User: The target is a putative Ech hydrogenase component from Elusimicrobium minutum, and the binder is a nanobody. Residues are numbered sequentially along each chain.

Target sequence: MLKKNTDEELKELLEKDFDGMITDVTIKKLHRVYCMALGKDIYPITEILMNKLGFDYLCTITGVDCGDSIHALYHWGSKEGVLLTIEAVLPMDNLKLKSITPLIRGAVYYERELADLLGVEVEGLPEGNRYPLDEDFPKDQYPLRKNWDAAKYIKEHEKQEAEIKKLEGDNLCQK

Starting nanobody: QVQLVESGGGLVQPGRSLRLSCAASGYDISRSYVAWYRQAPGKQRELVASIFGEDFPLYADSVKGRFTISRDNGKNTVYLQMNSLKPEDTAVYYCNVPARDYWGQGTQVTVSS

Predicted structure:
Amino acid sequence: MLKKNTDEELKELLEKDFDGMITDVTIKKLHRVYCMALGKDIYPITEILMNKLGFDYLCTITGVDCGDSIHALYHWGSKEGVLLTIEAVLPMDNLKLKSITPLIRGAVYYERELADLLGVEVEGLPEGNRYPLDEDFPKDQYPLRKNWDAAKYIKEHEKQEAEIKKLEGDNLCQK
Amino acid sequence: QVQLVESGGGLVQPGRSLRLSCAASGYDISRSYVAWYRQAPGKQRELVASIFGEDFPLYADSVKGRFTISRDNGKNTVYLQMNSLKPEDTAVYYCNVPARDYWGQGTQVTVSS
Repeated sequence: MLKKNTDEELKELLEKDFDGMITDVTIKKLHRVYCMALGKDIYPITEILMNKLGFDYLCTITGVDCGDSIHALYHWGSKEGVLLTIEAVLPMDNLKLKSITPLIRGAVYYERELADLLGVEVEGLPEGNRYPLDEDFPKDQYPLRKNWDAAKYIKEHEKQEAEIKKLEGDNLCQK
Repeated sequence: QVQLVESGGGLVQPGRSLRLSCAASGYDISRSYVAWYRQAPGKQRELVASIFGEDFPLYADSVKGRFTISRDNGKNTVYLQMNSLKPEDTAVYYCNVPARDYWGQGTQVTVSS
């Protein structure tokens, strides 16, 4: 279990107890801790986080096209009020994750968003209806990628124009 | 006090090579996520290459096969080896540690006849 209420203790545990899978541990401010990992390590990291550190609340997963990679940001909350962000790097030529839904079922819709909007292949993602894109949206197009051509899509599929405008968002990697 | 210092830029002819260095002080970058960006006049800054963890390099499509990112375990330094330079590679090149939002001052690379 996570010892009571020190961000420095969490930082030491992240650096020591994760078999070298975590880097760049930073205390951004009180109870706001940040780190980085590779996408392939997210499942074993999640096991340790939940079993040894007692994080049990996944707030959200945010996906961002960074050009050479997709980054998936896993935001975890603790009962002590600590927000831990794990930024996972997925190489553009191997956009694969192992689903964490066996460990925390609440991840399912966040993982569907990664798959649908960014083209991440999430192994073991429970089957279900397409989300958030409609079933007739082209399956080889990913609206949150930098190279997506919304104007060409709209020109070819005019009656779907309103739906496309709902799906366009900011690219966060260019801060 | 953390500093990132880029070096190795210059004026070169097309087809030639340059090696950029990013030396860090006050922060250990030997296992950190480190990125090289570039910005040409009138254009937005773009990611060129990054390196994660022990030795996991990533590249933008425009530089794959020509550029190599690496680090020196003993010198707290990340390198960008730039081969087969083209005029479109002309830019100011920046080193960045995204986790800490640290940026170097930049080094100019100019590729022209």

All structures and binding effects here are computed, not measured, and may be wrong. The first mutant changes serine 50 to threonine, in the binder's CDR2. What happens?

Advisor: It is expected to reduce affinity, by a large margin, so the starting design remains the best design so far. In that design, the binder's Ser50 hydrogen-bonds to the target's Asp68. Threonine keeps the hydroxyl but adds a methyl group, and the model no longer finds a placement it trusts. Perhaps there is little room for extra bulk here.

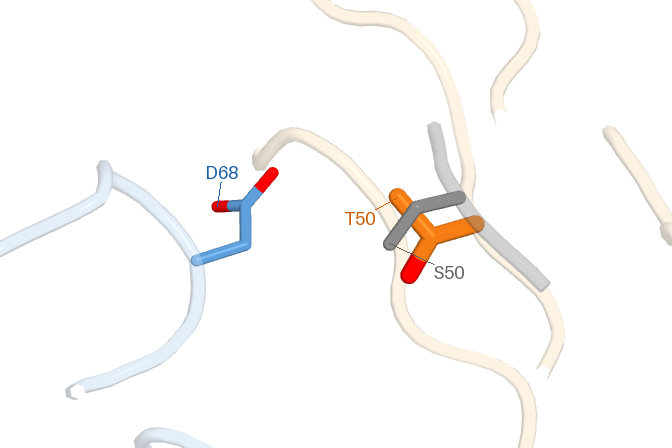
Serine 50 to threonine near the target's Asp68, with the old side chain gray, the new one orange and the target blue. Each close-up shows one of several predicted models, with close polar atoms joined by dashes; a bond that most other predictions lack is treated as absent in the text.

User: Next, phenylalanine 52 to leucine, also in CDR2. How does that do?

Advisor: This mutant is a better predicted binder and becomes the best design so far. Phe52 packs against the target's Met36, Ala37, Leu38 and Val89; Leu52 keeps all of these except Ala37. Elsewhere, the binder's Leu58 reaches the target's Ser69, while Tyr27, Arg31 and Ser32 lose their hydrogen bonds to the target. The contact list alone would not foretell a gain. One possible reason is that a smaller, greasy side chain suits this mostly aliphatic patch.

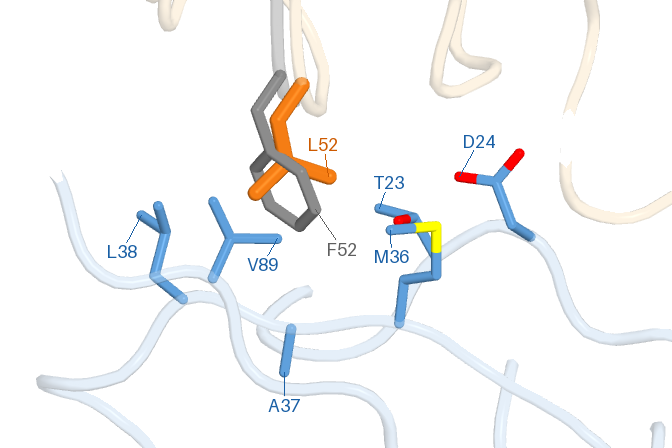
Phenylalanine 52 to leucine, with the target's Thr23, Asp24, Met36, Ala37, Leu38 and Val89.

User: With Leu52 in place, what about tyrosine 33 to serine, in CDR1?

Advisor: Computed binding goes down sharply, and the edit is dropped. Tyr33 has two roles: its backbone hydrogen-bonds to the target's Asp24, and its side chain packs on the target's Met36 and His71. Serine is probably too small and polar to replace that packing. The model has no dependable pose for the mutant, so its actual contacts are unknown.

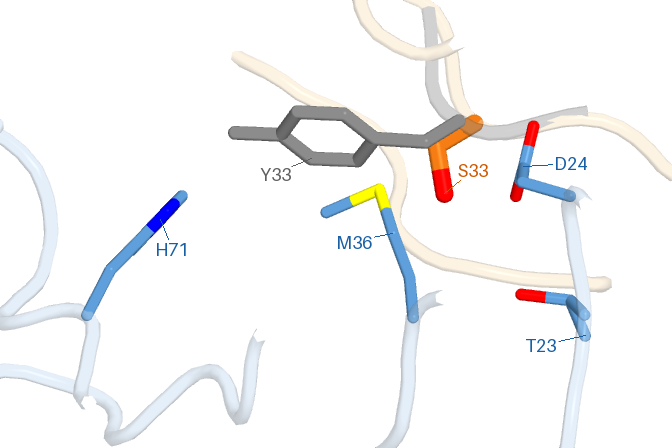
Tyrosine 33 to serine, laid onto the earlier design's pose, with the target's Thr23, Asp24, Met36 and His71.

User: Now a double mutant: serine 50 to arginine in CDR2 and alanine 99 to leucine in CDR3. What is the result?

Advisor: The predicted effect is strongly negative, and neither edit is kept. Before the change, Ser50 hydrogen-bonds to the target's Asp68 through both backbone and side chain. Ala99 packs on the target's Asp24 and Tyr34, and its backbone bonds to Lys28. Arginine's positive charge might seem a good match for Asp68, but both new side chains are much larger than the old ones, and the model loses its grip on the pose. The two edits came together, so the blame can't be divided.

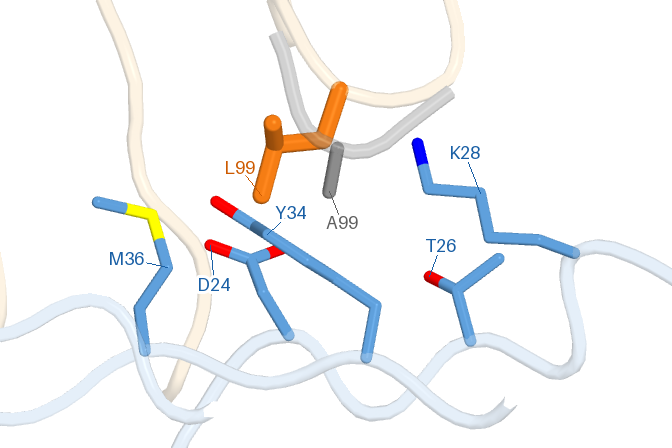
Alanine 99 to leucine, with the target's Asp24, Thr26, Lys28, Tyr34 and Met36.

User: Another pair: glutamate 54 to asparagine in CDR2, with arginine 100 to histidine in CDR3. Does it change anything?

Advisor: Predicted affinity is about level, so the best design so far stands. Glu54 has no steady partner on the target, and Asn54 only grazes Leu38. At position 100, histidine still packs on the target's Thr26, as arginine does. Three contacts fade elsewhere: the binder's Leu52 with Met36, Phe56 with Leu38, and Leu58 with Ser69. Those losses don't show up in the overall prediction.

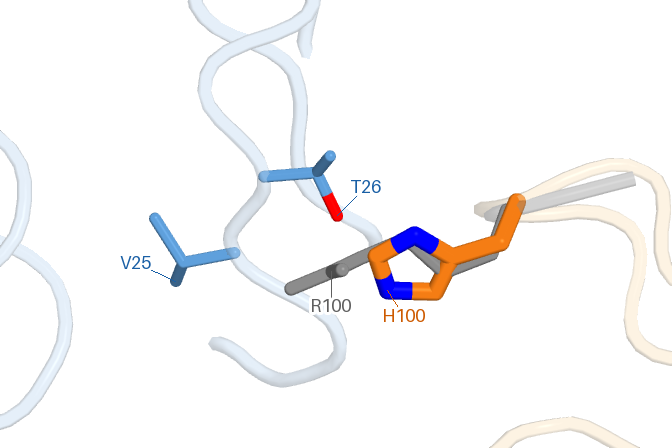
Arginine 100 to histidine, with the target's Val25 and Thr26.

User: What about tyrosine 33 to threonine in CDR1 together with phenylalanine 56 to tyrosine in CDR2?

Advisor: This mutant is a much poorer predicted binder and is set aside. Tyr33 packs on the target's Met36 and His71, while Phe56 packs on Leu38 and Pro91. Threonine, like the serine tried earlier, lacks an aromatic ring to cover Met36 and His71, which probably hurts. The share owed to Tyr56 can't be separated, and again no reliable pose emerges.

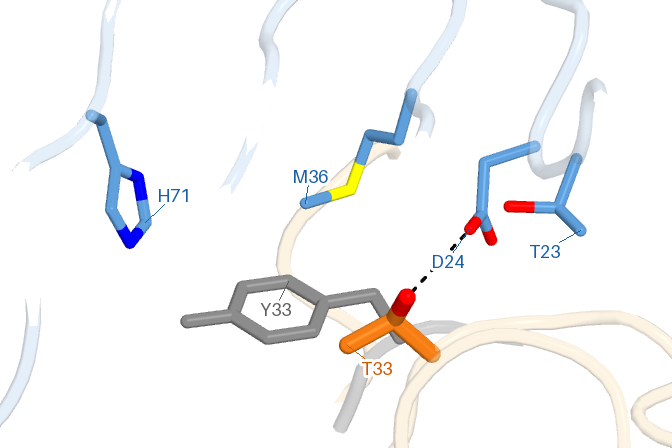
Tyrosine 33 to threonine, with the target's Thr23, Asp24, Met36 and His71.

User: Phenylalanine 56 to tyrosine appears again, this time with leucine 58 to isoleucine, both in CDR2. How does the pair fare?

Advisor: Computed binding falls a long way, and the pair is not carried forward. Here the pose holds, so the contacts can be compared. Tyr56 still packs on the target's Leu38 and Pro91. Leu58 touches Asp68, Ser69, Val89 and Pro91, but Ile58 keeps only Asp68. The binder's Leu47 and Ser50 also lose Asp68, and Leu52 loses Met36. Ser32 gains a hydrogen bond to Asp24, but the binder's Asp61 now sits close to the target's Asp68, and like charges repel. The shrunken contact at 58 is a plausible cause, though the pair doesn't prove it.

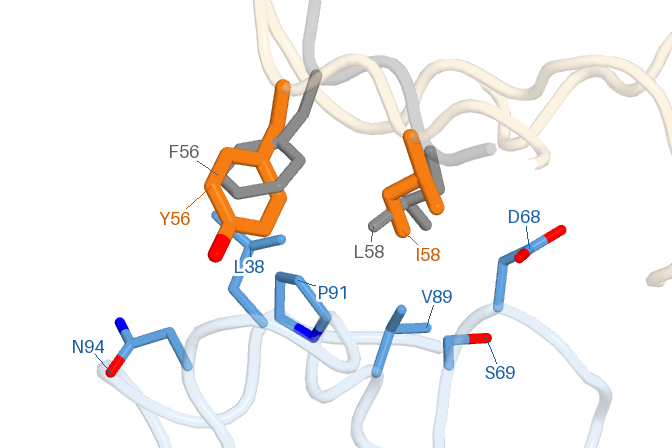
Leucine 58 to isoleucine and phenylalanine 56 to tyrosine, with the target's Leu38, Asp68, Ser69, Val89, Pro91 and Asn94.

User: And phenylalanine 56 to methionine, on its own?

Advisor: It is a poorer predicted binder, so Phe56 stays for now. Met56 packs on the same two target residues, Leu38 and Pro91, and the binder's Ser32 gains a hydrogen bond to Asp24. Against that, Leu52 loses Met36 and Leu58 loses Ser69. The loss of packing at these neighbors may outweigh the new bond.

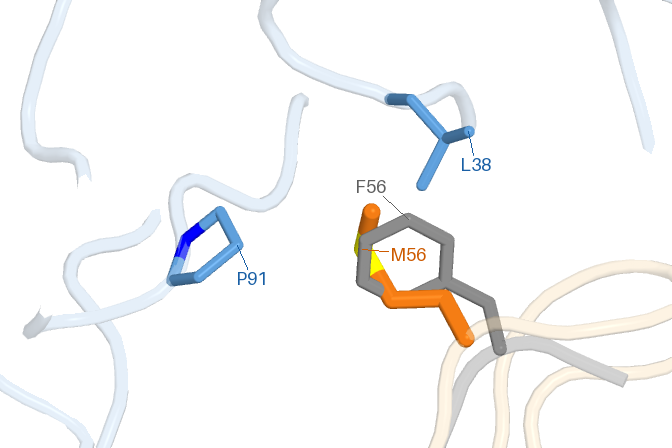
Phenylalanine 56 to methionine, with the target's Leu38 and Pro91.

User: Moving to CDR1, what does serine 32 to glycine do?

Advisor: Predicted affinity decreases greatly, and the edit is rejected. That is a surprise from the contacts, because in the best design so far Ser32 only brushes the target's Asp24. Glycine removes the side chain and makes the backbone more flexible, which could unsettle the loop. With no trustworthy pose for the mutant, that remains a guess.

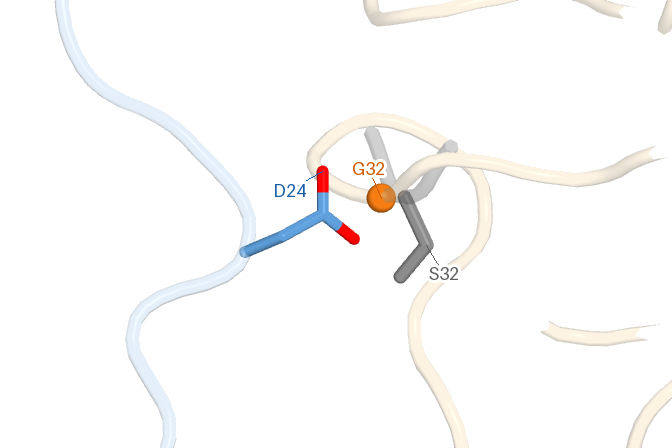
Serine 32 to glycine, laid onto the earlier design's pose, with the target's Asp24.

User: Glutamate 54 to asparagine was paired before. What does it do alone?

Advisor: Next to nothing: the mutant is predicted to bind about as well as the best design so far, which is left unchanged. Asn54 again merely skims the target's Leu38, where Glu54 has no steady contact. The same three contacts fade as in the earlier pair, from Leu52, Phe56 and Leu58. Adding histidine 100 to this edit therefore made no visible difference to the prediction.

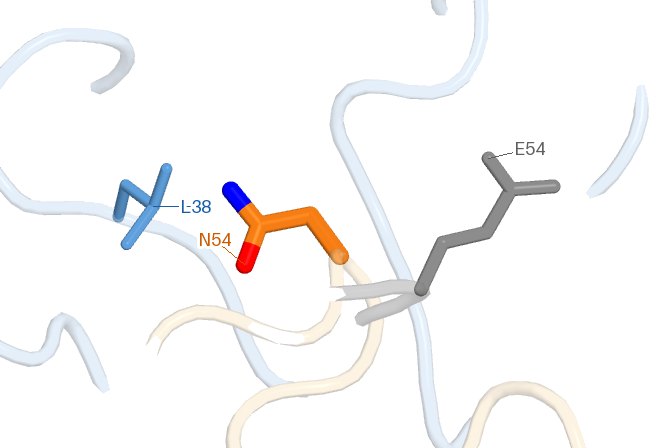
Glutamate 54 to asparagine, with the target's Leu38.

User: Next come aspartate 28 to threonine in CDR1 and phenylalanine 56 to leucine in CDR2. What do they do together?

Advisor: The pair is expected to reduce affinity, so neither edit is adopted. Position 28 has no steady contact with the target before or after. Leu56 only lightly touches Leu38 and Pro91, where Phe56 packs firmly. The binder's Arg31 gains a hydrogen bond to the backbone of the target's Gly20, but Leu52 loses Met36 and Leu58 loses Ser69. Weaker packing in CDR2 fits the decline, though the effect of Thr28 isn't isolated.

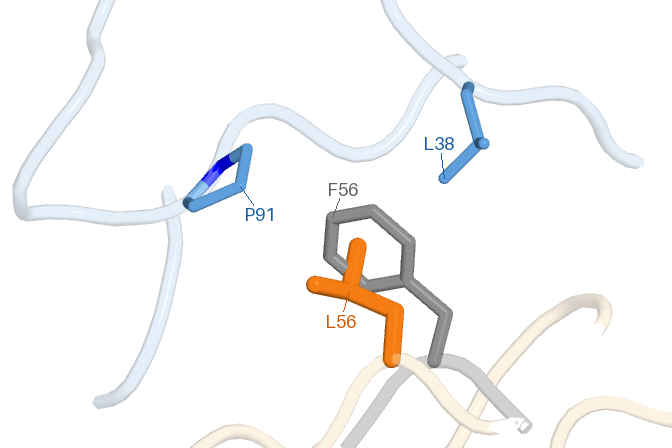
Phenylalanine 56 to leucine, with the target's Leu38 and Pro91.

User: Phenylalanine 56 to leucine returns, now with proline 98 to histidine in CDR3. What happens this time?

Advisor: Predicted affinity increases, and this mutant becomes the best design so far, carrying Leu52, Leu56 and His98. Pro98 only grazes the target's Lys28, whereas His98 packs on Met36 and hydrogen-bonds to Glu87. Leu56 keeps Leu38 but gives up Pro91. In CDR1, Arg31 bonds to the backbone of Gly20 and packs on Thr23, and Ser32 bonds to Asp24. Leu52 loses Met36 and Leu58 loses Ser69. A polar, aromatic histidine suits a site offering both Met36 and an acidic glutamate, so it is the likelier source of the gain, but it wasn't tested alone.

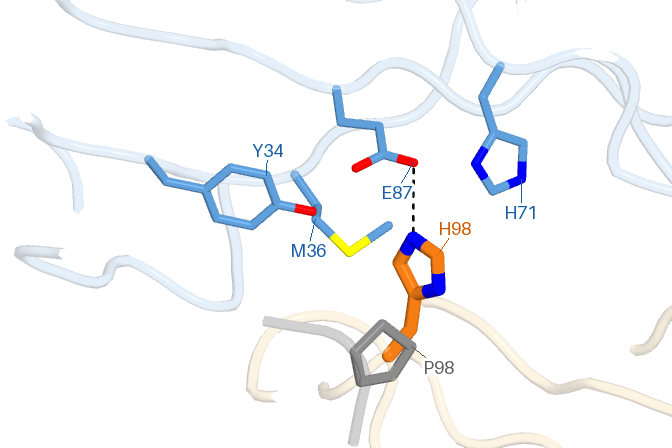
Proline 98 to histidine, with the target's Tyr34, Met36, His71 and Glu87.

User: On that new background, what about tyrosine 33 to tryptophan?

Advisor: This one is a poorer predicted binder, and Tyr33 is retained. The contacts don't say why: both residues pack on the target's Met36, His71 and Val89, and both make the backbone hydrogen bond to Asp24. Tryptophan is larger and may fit less comfortably, but an aromatic ring alone is evidently not enough for the model.

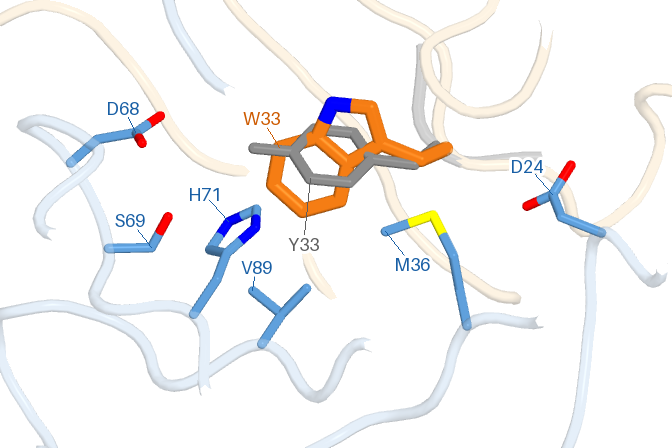
Tyrosine 33 to tryptophan, with the target's Asp24, Met36, Asp68, Ser69, His71 and Val89.

User: How about leucine 58 to asparagine in CDR2 with arginine 100 to threonine in CDR3?

Advisor: Computed binding goes down, and the pair is discarded. Leu58 packs on the target's Asp68 and Pro91; Asn58 keeps Asp68 but loses Pro91, as might be expected when a polar side chain replaces a greasy one. Thr100 only skims Thr26, where Arg100 packs. Ala99 gains contact with Met36, which doesn't rescue the mutant. How much each edit costs is unknown.

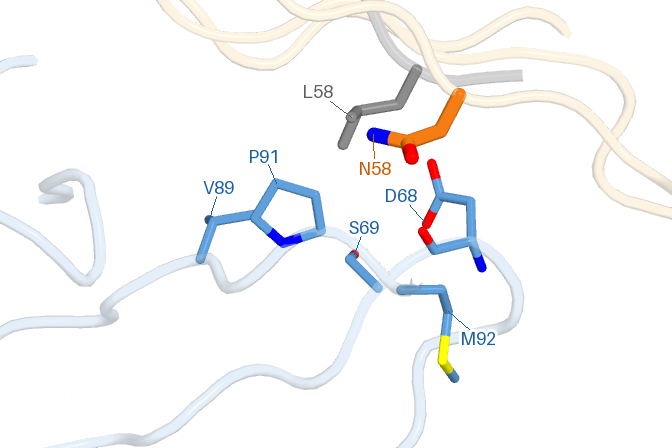
Leucine 58 to asparagine, with the target's Asp68, Ser69, Val89, Pro91 and Met92.

User: Glutamate 54 to asparagine once more, now beside Leu56 and His98. What is its effect here?

Advisor: Here the predicted effect is positive, and the mutant becomes the best design so far. Asn54 lightly touches the target's Thr23 and Leu38, and the binder's His98 now packs on Glu87 as well. Yet Arg31 loses both its contacts, with Gly20 and Thr23, and Ser32 loses its bond to Asp24. The contacts don't clearly explain the gain. The same edit was neutral before, so its value seems to depend on the surrounding residues.

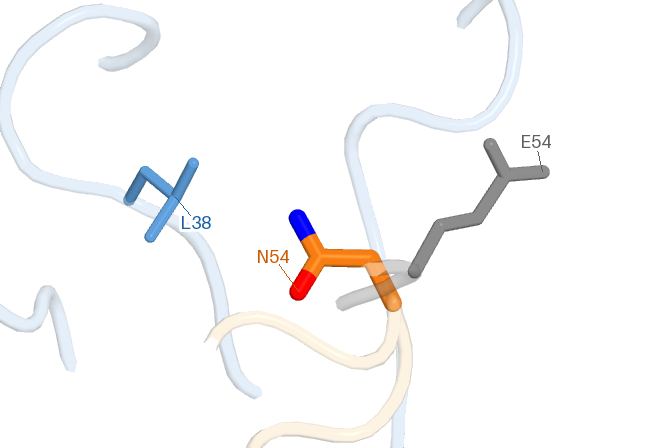
Glutamate 54 to asparagine in the later background, with the target's Leu38.

User: Then leucine 58 to phenylalanine in CDR2 and alanine 99 to proline in CDR3. What does that pair do?

Advisor: It is expected to reduce affinity severely, so the previous design stands. Leu58 packs on the target's Asp68 and Pro91. Ala99 packs on Tyr34, and its backbone hydrogen-bonds to Lys28. Proline's rigid ring restricts the backbone and could disturb that bond, while phenylalanine adds bulk at 58. The model finds no convincing pose, and the two effects can't be separated.

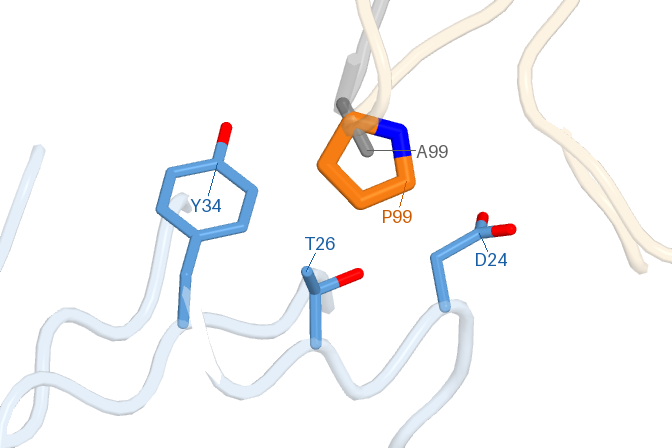
Alanine 99 to proline, with the target's Asp24, Thr26 and Tyr34.

User: Which design finishes on top?

Advisor: The one with Leu52, Asn54, Leu56 and His98, predicted to bind far better than the starting design.

Final nanobody: QVQLVESGGGLVQPGRSLRLSCAASGYDISRSYVAWYRQAPGKQRELVASILGNDLPLYADSVKGRFTISRDNGKNTVYLQMNSLKPEDTAVYYCNVHARDYWGQGTQVTVSS

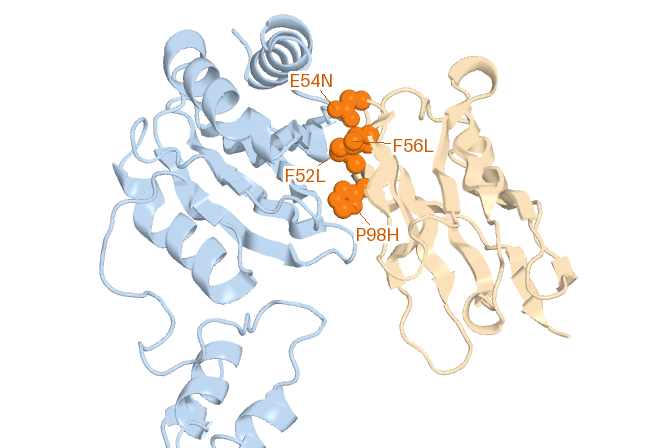
The whole final complex, target pale blue and binder pale orange, with the changed side chains as orange spheres.

User: So what does this target want from a binder?

Advisor: The predictions favor a greasy CDR2 against the target's Leu38, Val89 and Pro91. Leucine at 52 is the clearest gain, since it was tested alone. Leucine at 58 is worth keeping: every pair that replaced it did worse, though none isolates it. Position 56 depends on context, as leucine appears in both a losing and a winning pair, while methionine alone loses.

Around that patch, polar and aromatic groups matter. Tyrosine fits best at 33, over Met36 and His71; tryptophan alone does worse, and serine far worse. Keep a small serine at 50, beside Asp68, because even threonine is heavily penalized. Serine at 32 also looks important, for reasons the contacts leave open. Histidine at 98 can meet both Met36 and Glu87, and is a promising choice, though its benefit was seen only alongside Leu56.

Alanine at 99 is best left alone, given its backbone bond to Lys28, though both replacements came in pairs. Position 100 looks more tolerant: histidine is neutral beside Asn54. Asparagine at 54 helps only in the later background, so an edit that does nothing early may merit another try. Above all, the predictions advise against adding bulk at 50, losing the ring at 33, or trading away the greasy contact at 58.